# Mutating a nanobody against an Acidobacteriaceae N-acetyltransferase domain-containing protein

The target was an N-acetyltransferase domain-containing protein from Acidobacteriaceae.

Target sequence: MMNNDPSQKLMGRFKIEREGQISYLAYEIDGHKSISLLHTKVAPALRSRGIATELAQMAFEYAKENHLKVEIICPFVYHFLNKHPEYKPLVRTSSAYNPAASTNSR

Starting nanobody, numbered sequentially along the chain: QVQLQESGGGLVQAGGSLRLSCAASGSSSKPDFMGWYRQAPGKQREFVAISGDDYTIYAGSVKGRFTISRDNAKNTVYLQMNSLEPEDTAVYYCNVGVDDEEYWGQGTQVTVSA

The predicted pose of the binder on its target:
């Protein structure tokens, strides 16, 4: 796209619309390098249908397709990653924060 | 519908300990996960710890010093904080996930003095 400024941040939302209700996972893209997954909001009428999981999967598939490292902020995305460890290689580990470091084999 | 009630914050000297509690009420569904985040003044909220059914994850900065645990009979999550450092000073927020929805507590202040 037209993002040549490495300091420019792009804000957005992955969305699912069902039955007239919008659920989303908010994100921020930092240049062309990483995507931060900020928070998830599932429409109250649509809870318990796995929509938060669908949104997280959309985000990780988008990051994979666009060669972005994922930085996790949203608590549900941490939960998702532990249930879907195949996405673990996409997660950025450049901060003191490392979700994969505490996961044990069981 | 879920209401979160946090407690246990306070002022403590470096090297000391505190135990935070967060009780979840108002939901008949078992939480998918319960956890803690914190926010220091002028900083973004950061992950501390999360407990799910079969896993526990800690931020690297607190690993070995903090322990998250749950009492499922009371739908309560605890954070035992040992070897506290001034850098641990923050408002600590309880976080609970139930049925694709996240709930947040009002926060409890933890202040660690040198």
């Amino acid at each position: 796209m037209m993002n040549n400024d490495p300091s420019q941040k792009l804000m957005g939302r992955f969305k699912i619309e069902r039955e007239g209700q919008i659920s989303y996972l908010a994100y921020e893209i930092d240049g062309h390098k990483s995507i931060s997954l900020l928070h998830t909001k599932v429409a109250p009428a649509l809870r318990s249908r796995g929509i938060a999981t669908e949104l997280a999967q959309m985000a990780f598939e988008y990051a994979k397709e666009n060669h972005l490292k994922v930085e996790i902020i949203c608590p549900f995305v941490y939960h998702f990653l532990n249930k879907h460890p195949e996405y673990k290689p996409l997660v950025r580990t450049s901060s003191a924060y490392n979700p994969a470091a505490s996961t044990n084999s069981r | 519908q879920v209401q979160l009630q946090e407690s246990g914050g306070g002022l403590v000297q470096a090297g000391g300990s505190l135990r935070l509690s967060c009780a979840a009420s108002g939901s008949s569904s078992k939480p998918d996960f319960m956890g803690w985040y914190r926010q220091a003044p002028g900083k973004q909220r950061e992950f501390v710890a999360i407990s799910g059914d079969d896993y526990t994850i800690y931020a690297g900065s607190v690993k070995g010093r903090f322990t998250i645990s749950r009492d499922n009979a009371k739908n309560t999550v605890y954070l035992q904080m040992n070897s506290l450092e001034p850098e641990d000073t923050a408002v600590y927020y309880c976080n609970v996930g139930v049925d694709d929805e996240e709930y947040w507590g009002q926060g409890t202040q933890v202040t660690v003095s040198a």

All structures and effects on binding described here were computed predictions, not measurements.

## D99->Q + D100->A

Two aspartates in the binder's CDR3 were replaced. D99 had hydrogen-bonded to target S48, while D100 lay against target V42 and A52 and bonded to the backbone of S48, R49 and G50.

The variant ranked lower than the starting design, which remained the reference, the best design so far. No reliable pose emerged, but alanine cannot make side-chain hydrogen bonds, a plausible cost beside this target loop.

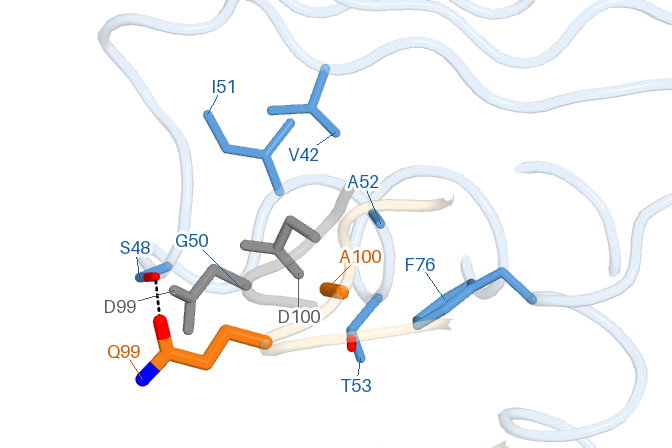
D99->Q + D100->A, with old side chains in gray, new ones in orange, and target residues including V42, S48 and A52 in blue. These views use one predicted model apiece and draw its polar contacts as dashes; some don't hold up in repeat predictions, and the text doesn't count them.

## D99->E + D100->N

The same binder pair, facing the loop around target S48, received milder mutations: a longer acid at 99 and a neutral amide at 100.

The predicted effect was negative, and the binding geometry was uncertain. Reach at 99 or charge at 100 may have mattered.

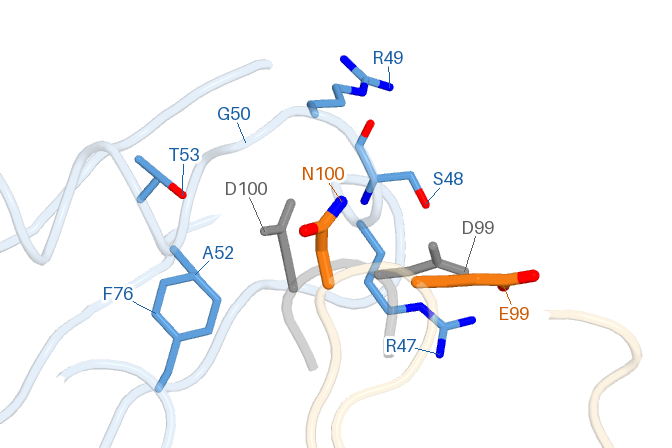
D99->E + D100->N, overlaid on the reference pose near target R47, S48, R49 and G50.

## D32->V

Binder D32 in CDR1, which only grazed target H79, became a small, nonpolar valine.

This variant ranked about level with the reference and was not kept. Its contacts could not be assigned, though the result suggested that the aspartate contributed little.

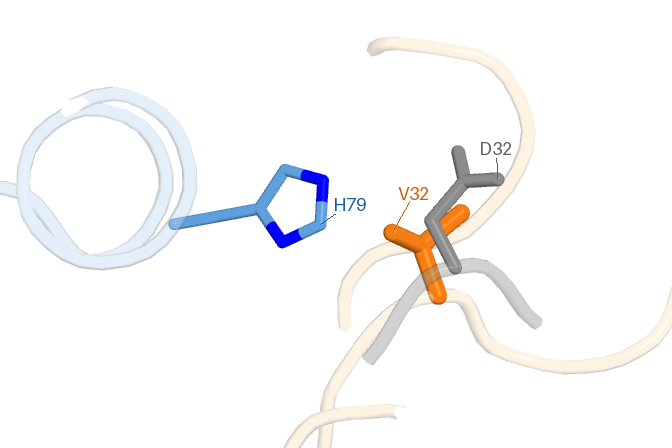
D32->V beside target H79.

## F33->L + Y58->N + D99->S

Three binder side chains were made smaller. F33 in CDR1 had rested against target P75, F76 and H79, Y58 in CDR2 had brushed target S102, and D99 had bonded to target S48.

The combination ranked lower and gave no dependable pose. Leucine may have covered the three target rings less well than phenylalanine, although the other mutations could share the blame.

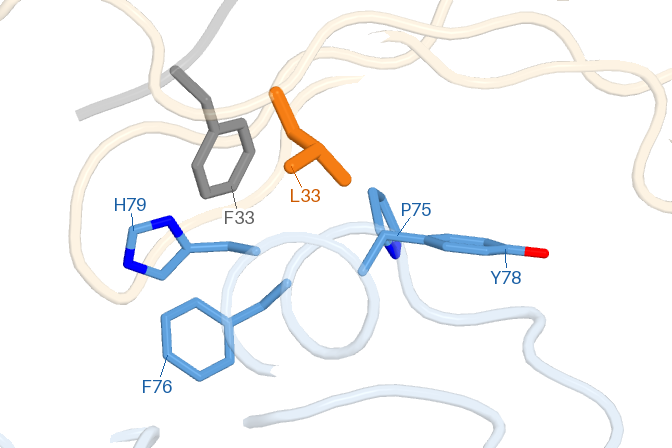
F33->L among target P75, F76, Y78 and H79.

## F33->Y + I57->P + Y103->R

Binder F33 gained a hydroxyl beside target P75, F76 and H79. I57 in CDR2, which touched target S102, became proline, and Y103 in CDR3, hydrogen-bonded to target R47, became arginine.

The predicted effect was roughly neutral, so the reference stood. The pose was unresolved, but keeping an aromatic ring at 33 may have helped the binder tolerate these changes.

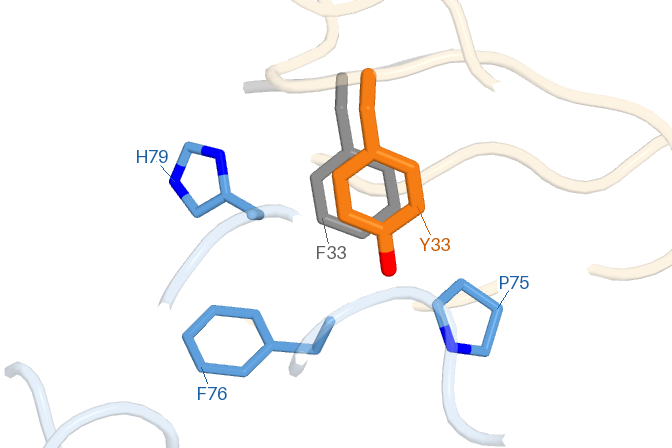
F33->Y beside target P75, F76 and H79.

## F33->P + I50->T

Proline replaced binder F33, removing the aromatic ring that met target P75, F76 and H79. Threonine replaced I50, a CDR2 residue lying against target Y78.

The variant ranked lower and could not be placed reliably. Both mutations reduced nonpolar surface facing a target helix, and proline may also have strained the binder's backbone.

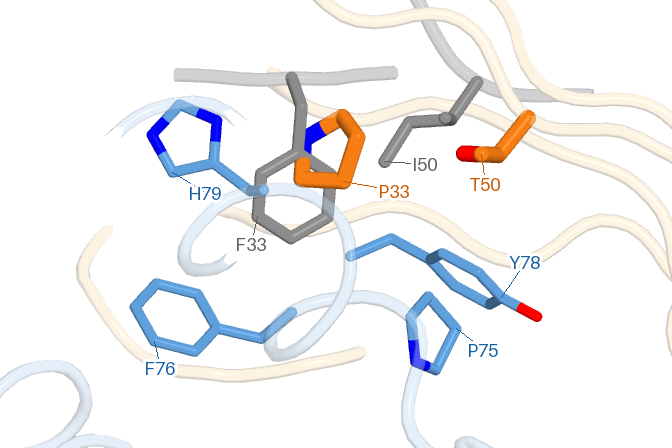
F33->P + I50->T with target P75, F76, Y78 and H79.

## G97->W

Binder G97 in CDR3 had no side chain and no consistent contact with the target. It became tryptophan, the largest residue.

The predicted effect was strongly positive, and this variant became the reference. W97 packed against target T40 and F76, probably filling space that glycine had left empty. Three polar links disappeared: binder D54's salt bridge to target K83, D99's hydrogen bond to target S48, and D100's bond to the backbone of target R49. Burying the broad indole ring apparently outweighed these losses.

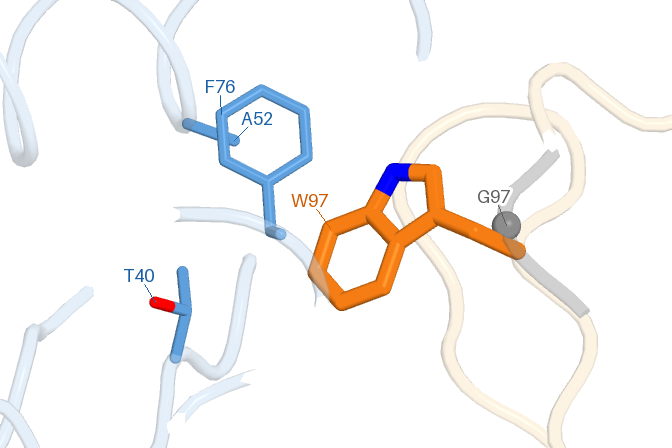
G97->W among target T40, A52 and F76.

## Y55->A

Binder Y55 in CDR2 had hydrogen-bonded to target H79 and lain against both H79 and N82. Alanine trimmed it to a methyl group.

The variant ranked far lower than the new reference, with no trustworthy pose. Because the mutation stood alone, it pointed to the tyrosine's ring, hydroxyl or both as an important hold on the target helix.

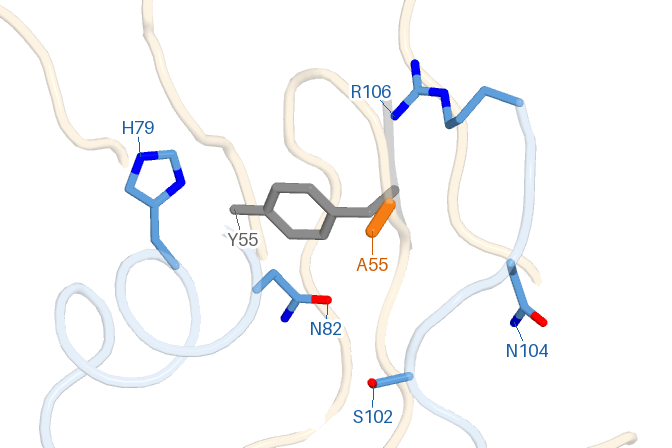
Y55->A, overlaid on the reference pose near target H79 and N82.

## F33->L + D54->E + D100->E

Leucine replaced binder F33 against target P75, F76 and H79, and two binder acids were lengthened. D54 in CDR2 had skimmed target N104, while D100 contacted target V42 and R47 and bonded to the S48 backbone.

The predicted effect was strongly negative, and the new contacts were uncertain. Loss of the aromatic ring or a misplaced carboxylate at 100 would fit the earlier variants, but neither was isolated.

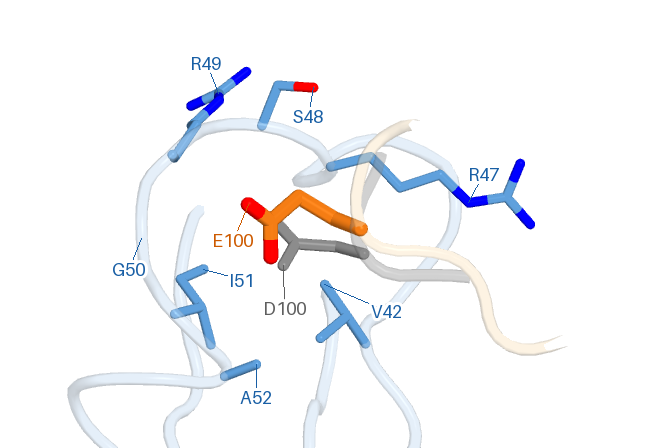
D100->E, overlaid on the reference pose near target V42, R47 and S48.

## D32->N + S51->Q + D54->Y

These mutations lay at the margins of the interface. Binder D32 had grazed target H79, S51 in CDR2 had no regular partner, and D54 had just reached target N104.

The variant ranked far lower and lacked a credible pose. The sparse original contacts did not explain so large a drop.

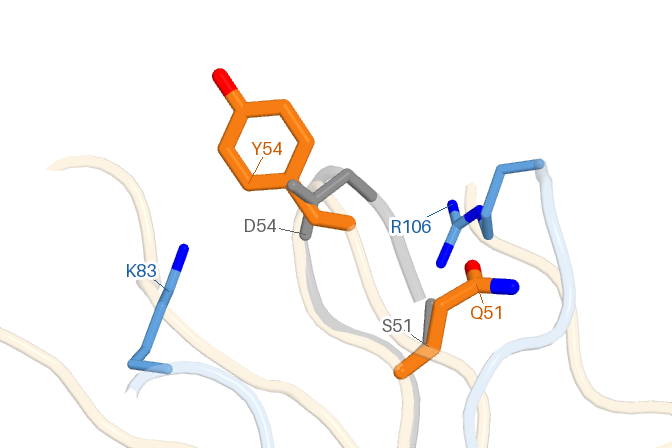
S51->Q + D54->Y, overlaid on the reference pose near target K83 and R106.

## D32->V + D53->E

Valine again replaced binder D32 at the edge of target H79, now with W97 present. Binder D53 in CDR2, which had no lasting target contact, became glutamate.

This pair ranked higher and was carried forward as the reference. The binder shifted, and V32 settled against target H79 while E53 stayed unengaged. Nonpolar contact with the histidine ring plausibly helped. However, D32->V alone had been neutral in the starting design, so the gain may have depended on W97 or E53.

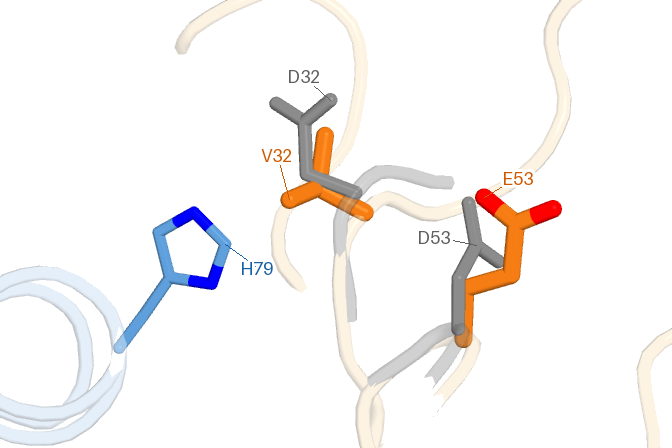
D32->V + D53->E with target H79.

## Y55->S

Serine kept a hydroxyl at binder position 55 but removed the ring. Tyrosine had packed against target H79 and N82 and hydrogen-bonded to H79.

A large negative effect was predicted. In an altered pose, S55 bonded to target N82 but lost the packing and the bond to H79. A hydroxyl on so short a side chain seemed a poor substitute.

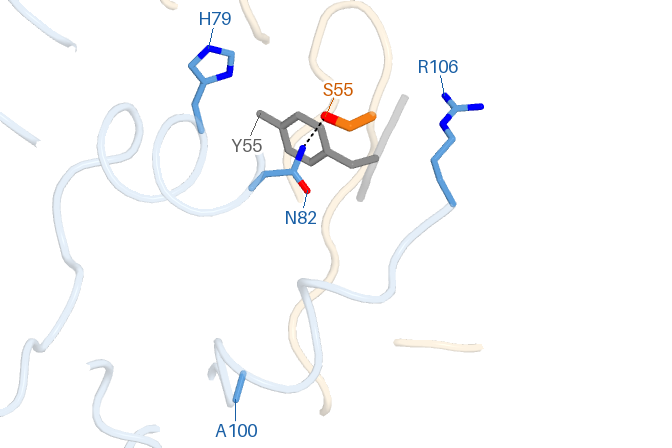
Y55->S near target H79 and N82.

## V32->F + T56->W + Y58->L

Binder V32, resting on target H79, became phenylalanine. In CDR2, tryptophan replaced T56, which lightly touched target N98, P99 and A100, and leucine replaced Y58, which skimmed target A96.

The variant ranked far lower. No pose could be established, so crowding by the two new aromatic side chains was only a possible explanation.

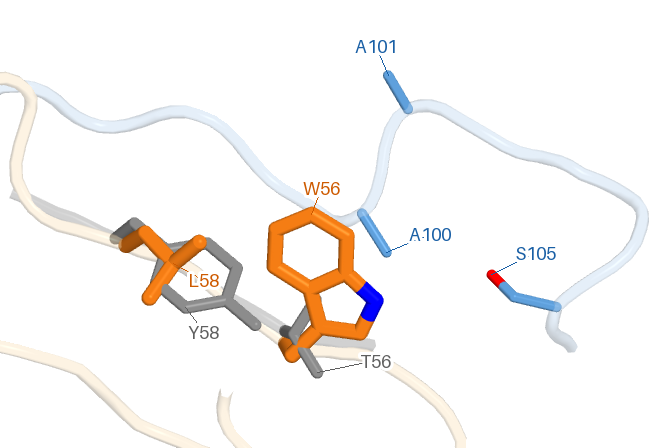
T56->W + Y58->L, overlaid on the reference pose near target A100, A101 and S105.

## I50->L + D54->N + E102->S

These mutations reshaped one nonpolar side chain and removed two negative charges. Binder I50 had contacted target P75 and Y78, D54 had brushed target N82, and E102 in CDR3 had leaned on target P75.

The predicted effect was positive, and all three mutations entered the reference. After a shift in pose, L50 retained contact with target P75, N54 grazed target N104, and binder S102 had no steady partner. These contacts did not explain the gain, though removing a carboxylate from beside the nonpolar proline may have helped.

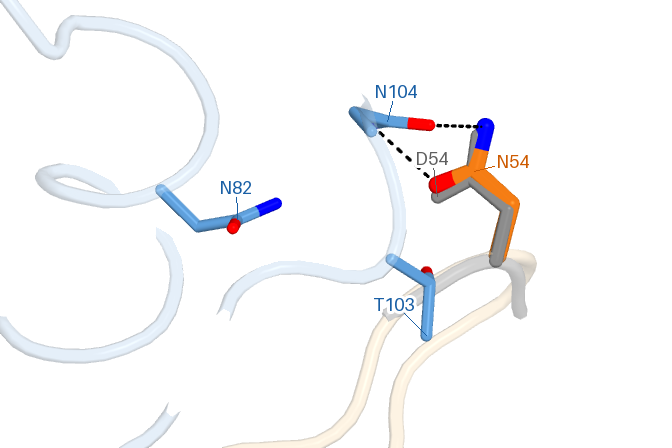
D54->N near target N82, T103 and N104.

## Y55->M + Y58->F + E101->D

Methionine replaced binder Y55, the partner of target H79 and N82. Binder Y58, now against target A100, lost its hydroxyl, and E101 in CDR3, salt-bridged to target K41, was shortened.

This combination ranked far lower. The pose moved, and M55 still packed against target H79 and N82 but made no hydrogen bond. F58 only brushed target A96 and Y97, while D101 paired with both target K41 and R47. The extra salt bridge apparently could not offset the losses, among which the tyrosine at 55 was the likeliest cause.

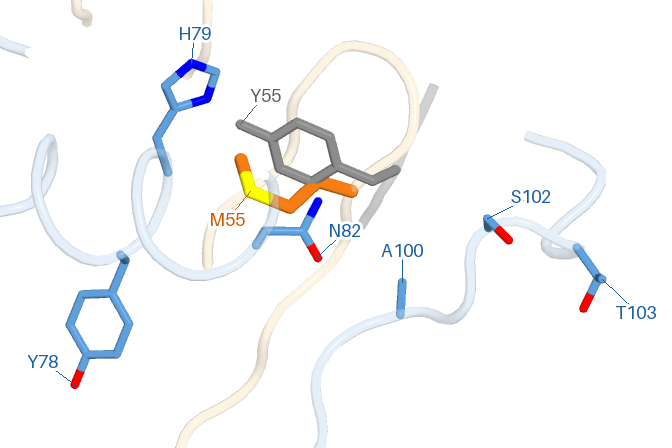
Y55->M near target Y78, H79 and N82.

## V32->R

Binder V32, in contact with target H79, was exchanged for a long, positively charged arginine.

The predicted effect was negative. R32 still lay against target H79, but the binder repositioned. Contact alone therefore seemed insufficient, and a compact, uncharged side chain probably suited this spot better.

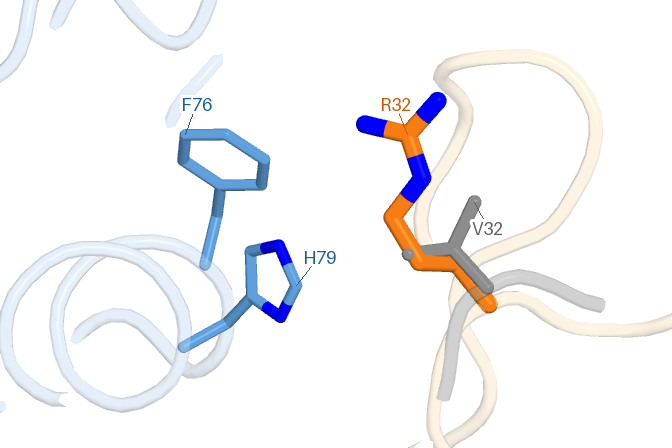
V32->R beside target F76 and H79.

## Y55->I

Isoleucine put a branched, nonpolar side chain where binder Y55 had met target H79 and N82.

The variant ranked far lower. I55 touched target N82 but neither packed against H79 nor bonded to it. Together, the replacements at 55 suggested that tyrosine worked by supplying both a flat ring and a far-reaching hydroxyl.

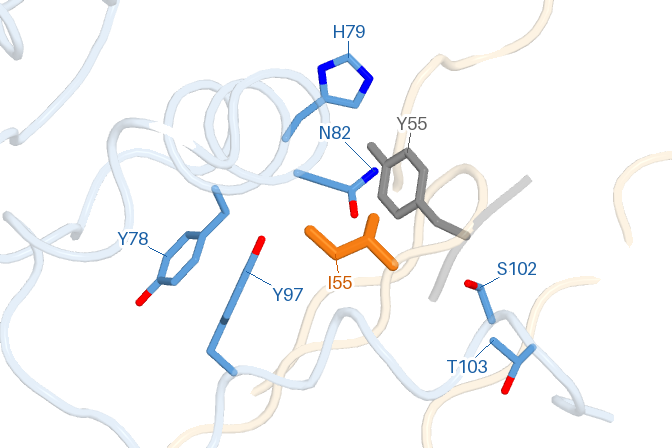
Y55->I near target Y78, H79 and N82.

## V32->I + N54->D + S102->E

Binder V32, against target H79, grew by one carbon. The original acids returned at binder N54, which had grazed target N104, and binder S102, which had no consistent contact.

The variant ranked lower and was not kept. In a shifted pose, I32 contacted target H79, D54 formed a salt bridge with target K83, and E102 met target P75 again. The added contacts did not account for the decline, which might have reflected extra bulk at 32 or the cost of stripping water from the acids.

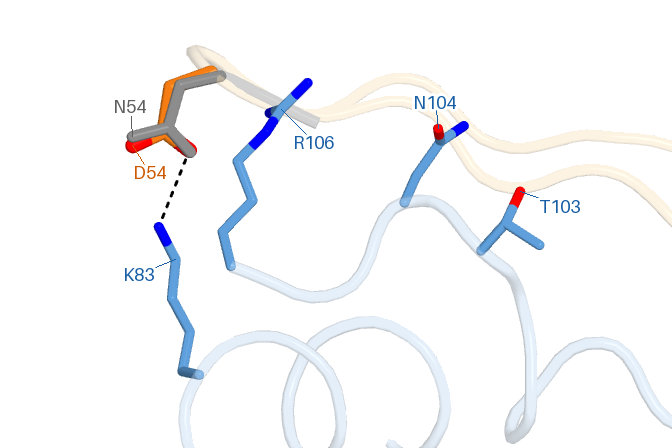
N54->D near target K83, T103, N104 and R106.

## The final design and what the target favors

The best design carried D32->V + I50->L + D53->E + D54->N + G97->W + E102->S. It ranked far higher than the start, and its interface was predicted with confidence.

Final sequence: QVQLQESGGGLVQAGGSLRLSCAASGSSSKPVFMGWYRQAPGKQREFVALSGENYTIYAGSVKGRFTISRDNAKNTVYLQMNSLEPEDTAVYYCNVWVDDESYWGQGTQVTVSA

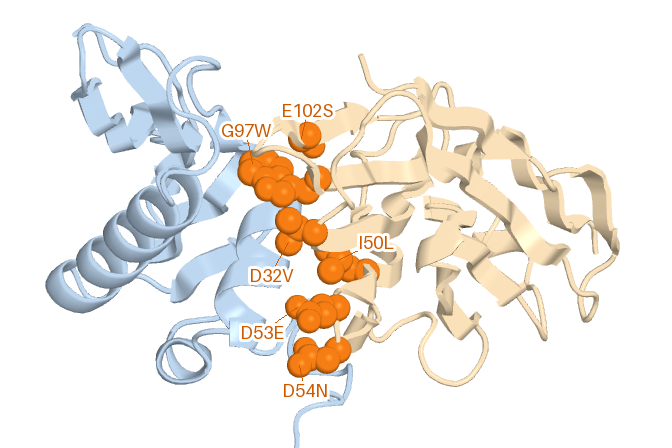
The final complex, with the target in pale blue, the binder in pale orange, and side chains that differ from the start as orange spheres.

The predictions favored aromatic and nonpolar coverage of the target helix from P75 to N82. The clearest gain came from tryptophan at binder position 97, which finally lay against target T40, A52 and F76. The clearest requirement was tyrosine at 55, packing against target H79 and N82 and hydrogen-bonding to H79. A compact valine at 32 and, less certainly, an aromatic ring at 33 suited the same face. Binder Y37, L50, N95 and W104 surrounded target P75, while binder F47 and I57 covered target Y78.

Polar contacts flanked this core. Binder Y37 and D100 bonded to the target backbone at I73 and S48, respectively, and binder E101 paired with target K41. Small neutral residues were favored at binder positions 54 and 102, though only tested alongside other mutations.

The predictions argued against replacing binder Y55 or enlarging V32 and, from combined mutations only, against removing the ring at 33 or altering D100. Additional salt bridges were no guarantee of better predicted binding.